User: My target is a Bacillus protein called group-specific protein, possibly just one domain of it, and my binder is an antibody Fv.

Target: MTNKVKIVTHSGGVLEVKLEDGKLIDFIQWIEQESSSVFPISVNDKKTIYLTSVSVELFSVDKEEK

Starting design: VH: EVQLVESGGGLVQPGGSLRLSCAASGFTFSIYIINWVRQAPGKGLEWVGQINIKFLSYTTHYAESVKGRFTISRDDSKNSLYLQMNSLKTEDTAVYYCARRPGFQEEEENYWGQGTTVTVSS VL: DIVMTQTPLSLSVTPGQPASISCKSSQSVMDLNGYTYLNWVLQKPGQSPQRLIYEVSNRASGVPDRFSGSGSGTDFTLKISRVEAEDVGVYYCMQDRDTITFGQGTKLEIK

Where is the site?

Expert: It centres on the target's helical stretch from Asp21 to Gln33, plus neighbouring strands. Every structure and binding outcome here comes from computation, not experiment. HC and LC mark the binder's heavy and light chains, each numbered sequentially; residues without a chain label are the target's. Each mutant is built on and compared with the reference, the best design so far.

User: What happens with HC F55W and HC R101Y together?

Expert: HC Phe55 rests against Ile28, Phe59 and Val61, with a backbone hydrogen bond to Lys63, while HC Arg101 forms a salt bridge with Asp26. Predicted affinity falls sharply. No reliable pose emerges, so added bulk and lost charge cannot be separated as causes.

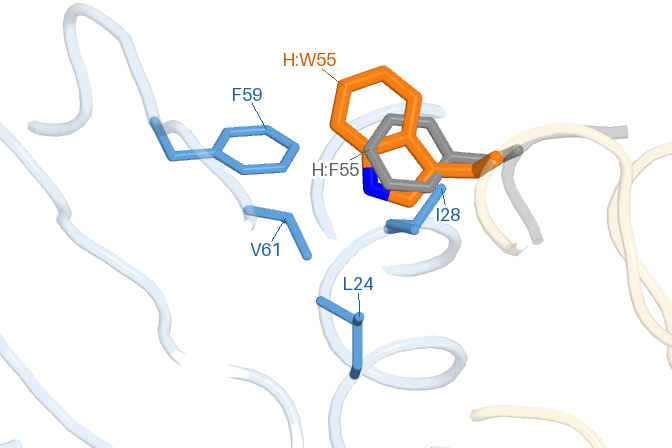
HC F55W near target Ile28, Phe59 and Val61, with the old side chain gray, the new one orange and target residues blue. Only one of the repeated predictions is pictured each time, with dashes for its possible hydrogen bonds; the description keeps to bonds found in a majority of the models.

User: What about HC I33T?

Expert: HC Ile33, in the first heavy-chain loop, leans on Ile25. The edit is predicted to be helpful, and this mutant becomes the reference. Threonine only grazes Ile25; LC Asp31 gains a salt bridge to Lys23, while HC Arg101 loses its bridge to Asp26. The smaller side chain may let the interface settle differently.

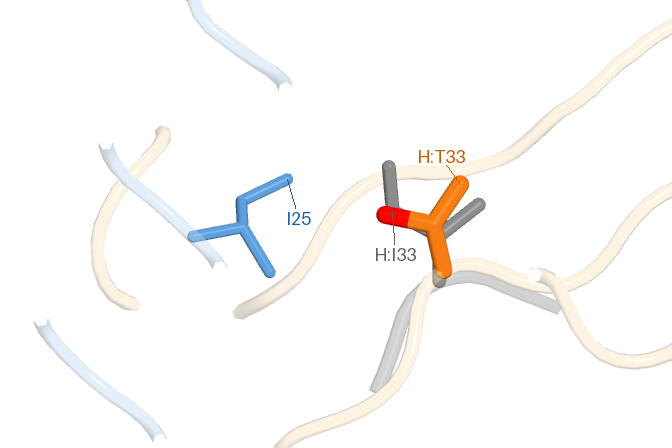
HC I33T beside target Ile25.

User: And HC N52L with HC E106D?

Expert: HC Asn52, in the second loop, brushes Ile25, and HC Glu106, in the third, has no stable target contact. The pair is expected to enhance affinity, and both edits carry forward. Leucine sits against Asp21, while the aspartate still finds no steady partner. Added packing could explain the gain, but neither edit is isolated.

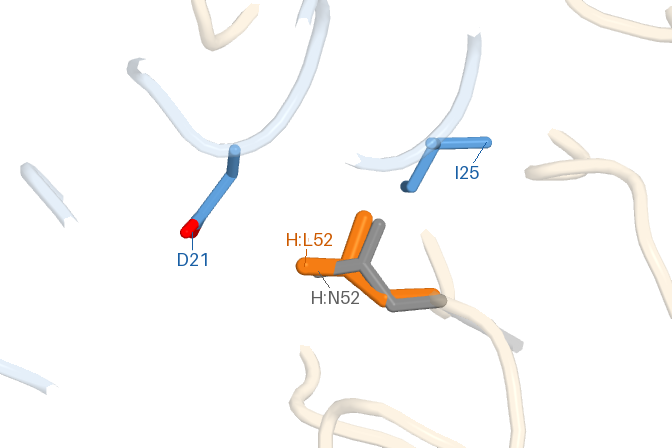
HC N52L with target Asp21 and Ile25.

User: How does HC F104P fare?

Expert: HC Phe104, in the third loop, lies against Asp26, Trp30, Phe39 and Pro40, and makes a backbone hydrogen bond to Gln29. This mutant is inferior by the score. Proline contacts Asp26, Gln29 and Trp30, but loses that bond, Phe39 and Pro40. HC Arg101 regains its salt bridge, yet HC Phe55 loses Phe59 and HC Gln105 loses Ser37. Proline's rigid ring probably reshapes the loop.

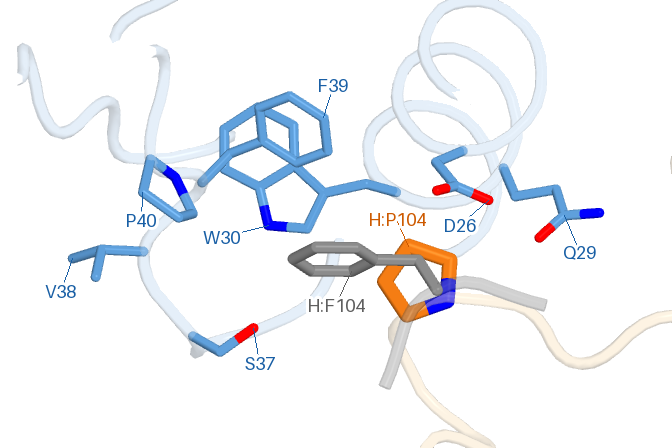
HC F104P among target Asp26, Gln29, Trp30 and Phe39.

User: What do HC I31N and LC N33Y do?

Expert: HC Ile31 contacts Gln29 and Glu32, with a backbone hydrogen bond to Gln29. LC Asn33 lightly touches Lys18, Leu19, Lys23, Ile41 and Ser42. Together the edits are predicted to impair binding severely. There is no trustworthy pose to show whether lost hydrophobic packing or a crowding tyrosine is responsible.

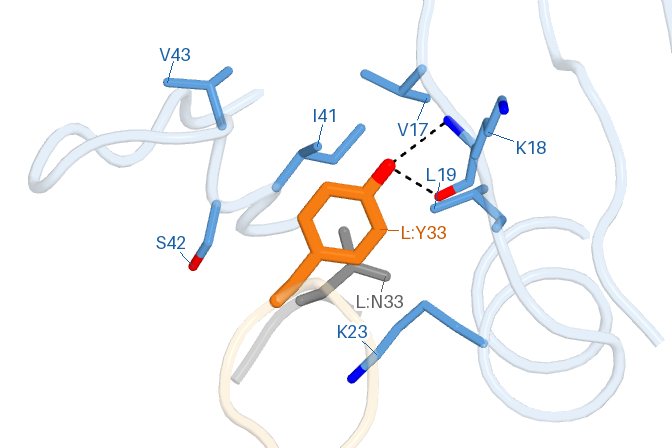
LC N33Y near target Lys18, Leu19, Lys23 and Ser42.

User: How about HC L56Y plus LC D31R?

Expert: HC Leu56 nestles against Asp21 and Ile25, and LC Asp31 skims Glu20 and Lys23. The combination is expected to reduce affinity greatly, and its placement is uncertain. Tyrosine might crowd the helix, or arginine might repel Lys23, but both ideas are conjecture.

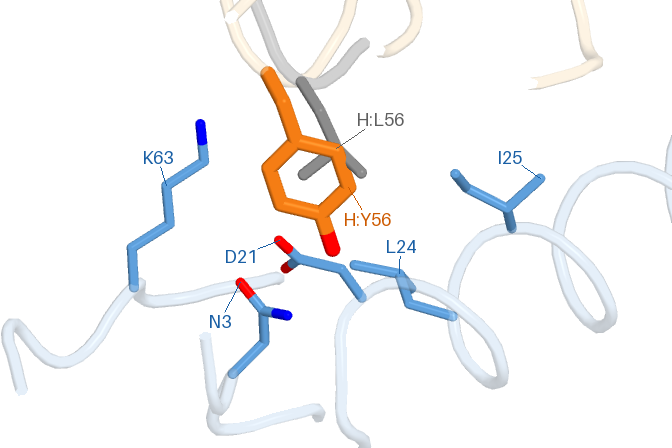
HC L56Y laid onto the earlier design's pose, near target Asp21, Leu24 and Ile25.

User: What does HC S57N change?

Expert: HC Ser57 makes only glancing contact with Lys63 in the reference. The edit is predicted to be harmless, though with no gain it is left behind. Asparagine touches Lys63 just as lightly, suggesting a peripheral position.

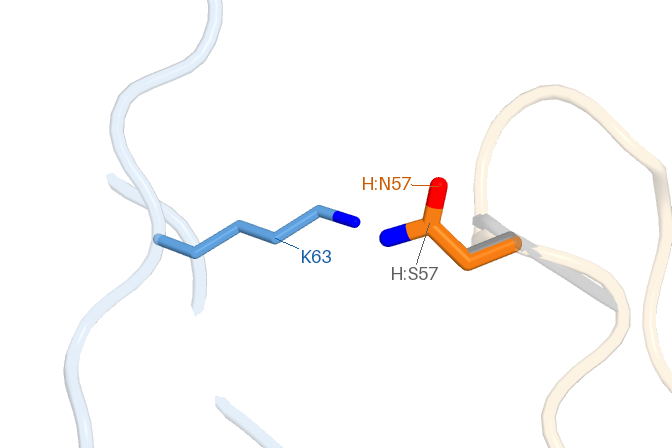
HC S57N beside target Lys63.

User: And HC I53W with HC F104M?

Expert: HC Ile53 presses on Ile25 and Ile28 of the helix, while HC Phe104 covers the patch around Trp30 and Phe39. This mutant is far inferior by the score. It has no dependable pose; tryptophan may be too large against the helix, but this pair alone cannot assign blame.

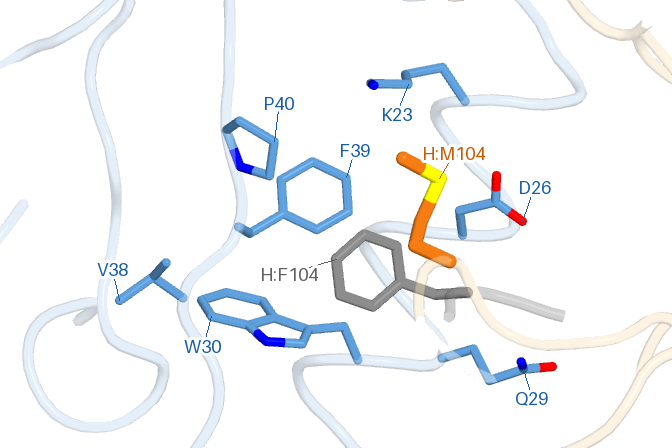
HC F104M near target Asp26, Trp30, Phe39 and Pro40.

User: What about HC Q105F?

Expert: HC Gln105 hydrogen-bonds to Ser37 in a target loop. Predicted affinity is about level, so the reference stays. Phenylalanine reaches Trp30, Gln33 and Ser35, but HC Ile31 loses contact with Glu32, and HC Tyr32 with Gln29. Gains and losses seem to cancel.

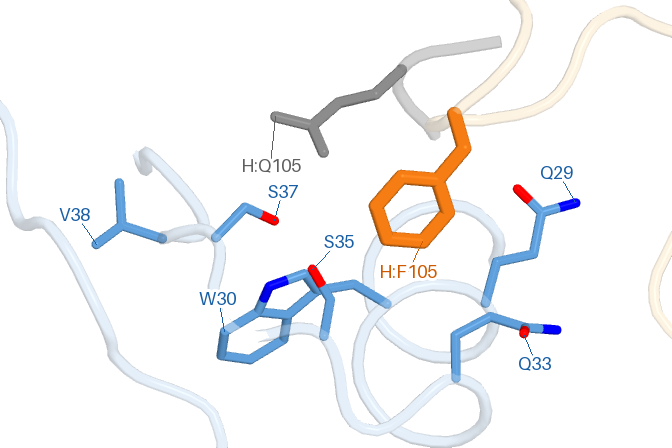
HC Q105F with target Trp30, Gln33, Ser35 and Ser37.

User: How does HC L56K do?

Expert: The leucine here, in the second heavy-chain loop, contacts Asp21 and Ile25. The edit is predicted to be very harmful. Lysine forms a salt bridge with Asp21 and a hydrogen bond to Asn3, and HC Leu52 gains packing against Ile25, but HC position 56 loses its own Ile25 contact. The polar bonds probably cannot repay that loss and the cost of stripping water from a charge.

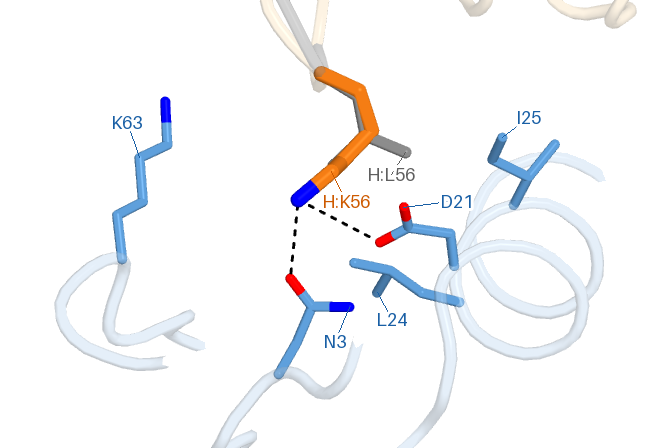
HC L56K among target Asn3, Asp21 and Ile25.

User: What happens with HC F55Y?

Expert: HC Phe55 occupies the hydrophobic patch of Ile28, Phe59 and Val61. The mutant is roughly equal by the score and is not kept. Tyrosine retains Ile28 and trades the others for packing and a hydrogen bond with Glu32, while HC Leu56 picks up Leu24. It looks like an even exchange.

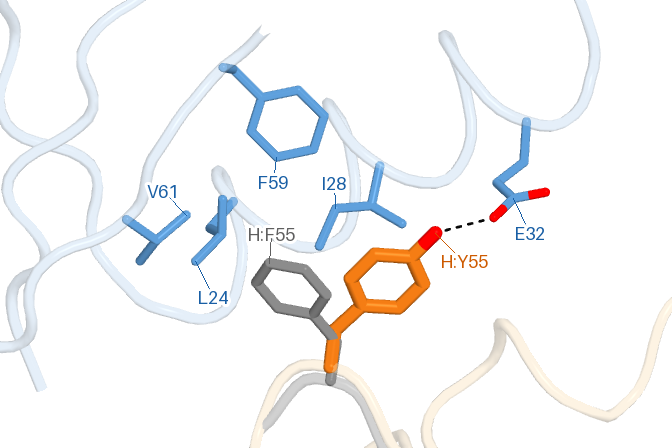
HC F55Y near target Ile28, Glu32, Phe59 and Val61.

User: And LC N33Q?

Expert: LC Asn33, in the first light-chain loop, sits loosely by Lys18, Leu19, Lys23, Ile41 and Ser42. Predicted affinity rises, making this the new reference. Glutamine settles against Leu19, Lys23 and Ser42 and hydrogen-bonds to the Ser42 backbone. Its extra methylene likely gives the amide the reach for a closer fit.

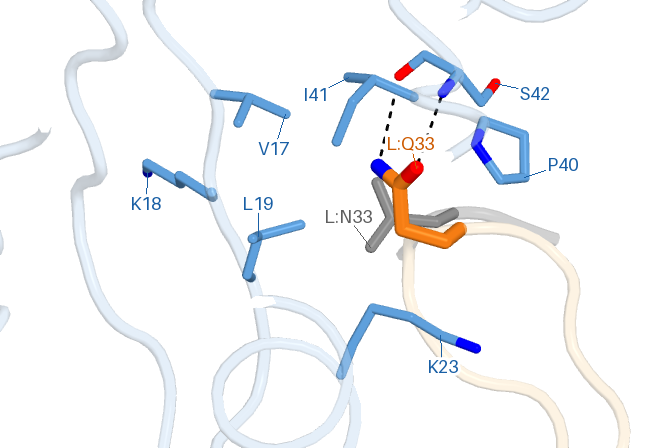
LC N33Q with target Leu19, Lys23 and Ser42.

User: What does HC F55E do?

Expert: The phenylalanine still meets Ile28, Phe59 and Val61. Expected affinity hardly moves, and the reference stands. Glutamate keeps Ile28 but lies near the similarly charged Glu32, while HC Leu56 again gains Leu24. That packing may compensate, and the aromatic ring appears dispensable.

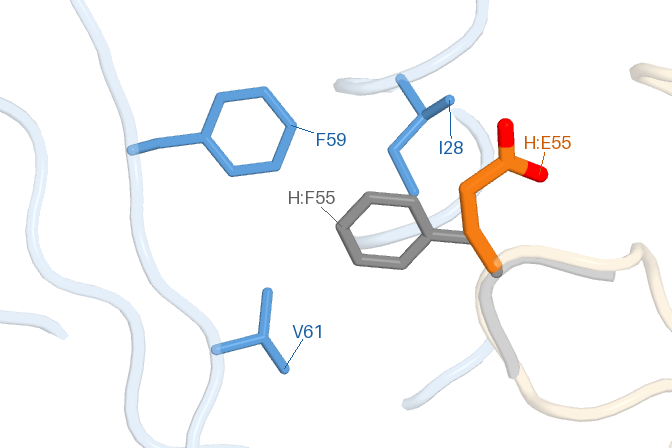
HC F55E beside target Ile28, Phe59 and Val61.

User: How about HC L56I?

Expert: HC Leu56 remains against Asp21 and Ile25. The edit is predicted to be harmless, but is not adopted. Isoleucine preserves those contacts and adds Leu24, and HC Leu52 closes on Ile25. Set beside lysine, this suggests that a medium-sized hydrophobic side chain matters more than its exact branching.

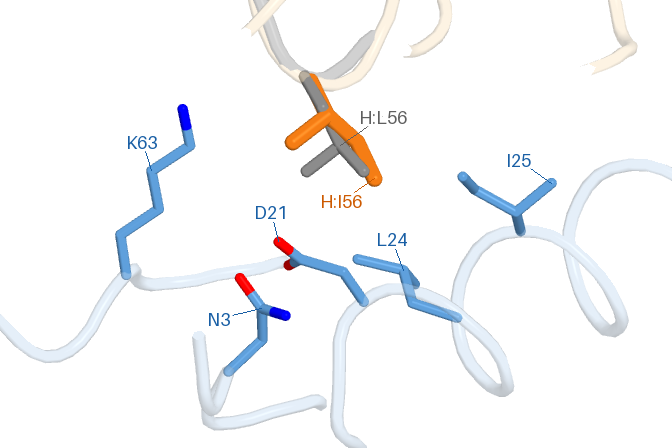
HC L56I among target Asp21, Leu24 and Ile25.

User: What about HC F104M by itself?

Expert: HC Phe104 contacts Asp26, Trp30, Phe39 and Pro40, with its backbone bond to Gln29. Predicted binding is essentially unchanged, so phenylalanine stays. Methionine holds only Asp26 and Phe39, and LC Asp31 gains a salt bridge to Lys23. A flexible hydrophobic side chain apparently suffices. That points to HC I53W, or the combination, as the trouble in the earlier pair, although the reference has since changed.

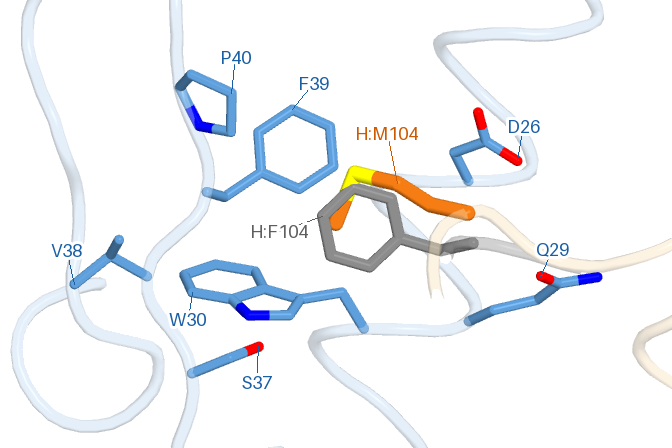
HC F104M with target Asp26, Gln29, Trp30 and Phe39.

User: And HC Y32T with LC D31Y?

Expert: HC Tyr32 rests on Gln29, and LC Asp31 lies at the edge of Glu20 and Lys23. These edits are predicted to be strongly harmful. No convincing pose is available to explain why. Both mutants that replace LC Asp31 fare badly, but each carries another edit.

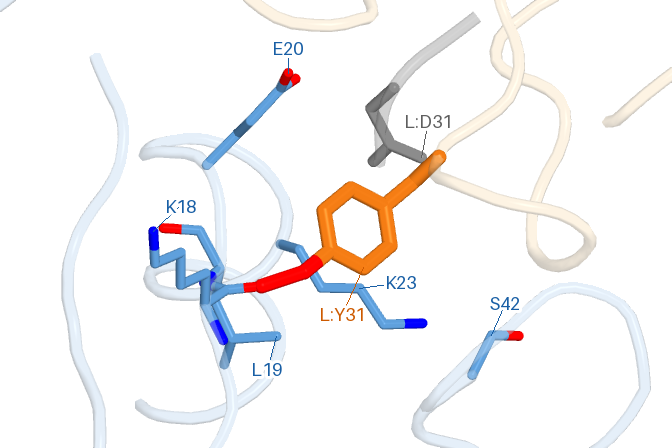
LC D31Y near target Glu20, Lys23 and Ser42.

User: How does HC L52K fare?

Expert: In this reference HC Leu52 only brushes Asp21 and Ile25. The mutant is comparable by the score, so leucine remains. Lysine lies along Asp21 and forms a salt bridge with it, perhaps just offsetting the cost of partly burying a charge.

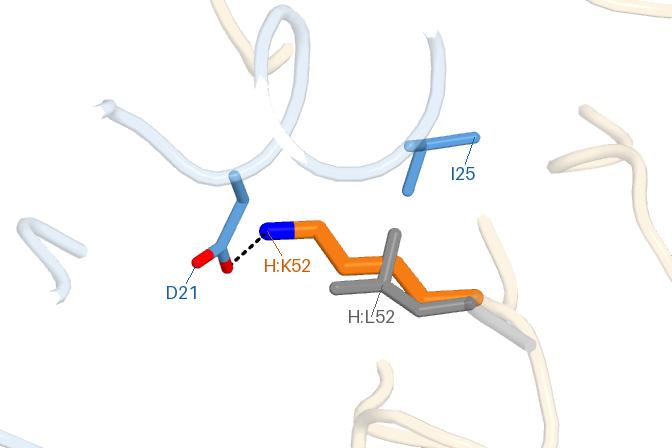
HC L52K beside target Asp21 and Ile25.

User: Which design comes out best, and what does this target want?

Expert: The best carries HC I33T, HC N52L, HC E106D and LC N33Q. It is far superior to the start by the score, and its interface is modelled with confidence.

Best design: VH: EVQLVESGGGLVQPGGSLRLSCAASGFTFSIYTINWVRQAPGKGLEWVGQILIKFLSYTTHYAESVKGRFTISRDDSKNSLYLQMNSLKTEDTAVYYCARRPGFQDEEENYWGQGTTVTVSS VL: DIVMTQTPLSLSVTPGQPASISCKSSQSVMDLQGYTYLNWVLQKPGQSPQRLIYEVSNRASGVPDRFSGSGSGTDFTLKISRVEAEDVGVYYCMQDRDTITFGQGTKLEIK

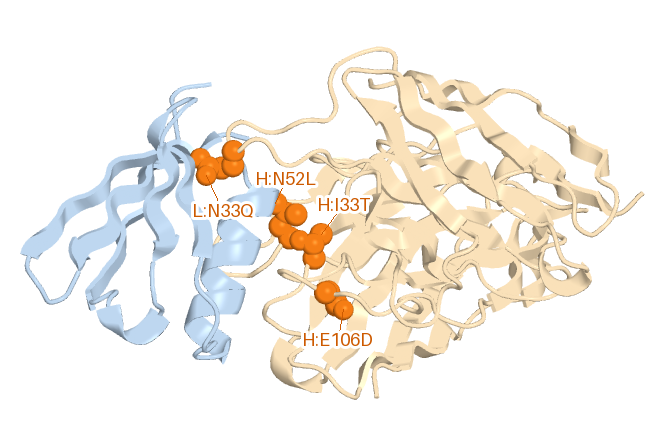
The whole complex, with the target pale blue, the binder pale orange and side chains that differ from the start as orange spheres.

The predictions favor hydrophobic packing along the target helix: HC Ile53 against Ile25 and Ile28, leucine or isoleucine at HC position 56 against Asp21 and Ile25, and HC Ile31 and HC Tyr32 against Gln29. They favor phenylalanine or methionine at HC position 104, reaching Phe39, and the smaller threonine over isoleucine at HC position 33. On the light chain, they prefer an amide that fits closely against the Ser42 backbone, supplied by LC Gln33. LC Leu32 and LC Arg97 also engage Glu20, though no edit tests them.

HC positions 52, 55, 57 and 105 tolerate some variety, but a new salt bridge or aromatic contact does not guarantee a predicted gain. The predictions argue against lysine at HC position 56 and proline at HC position 104. They also suggest caution with new tryptophans or tyrosines in the interface, although that evidence comes only from paired edits.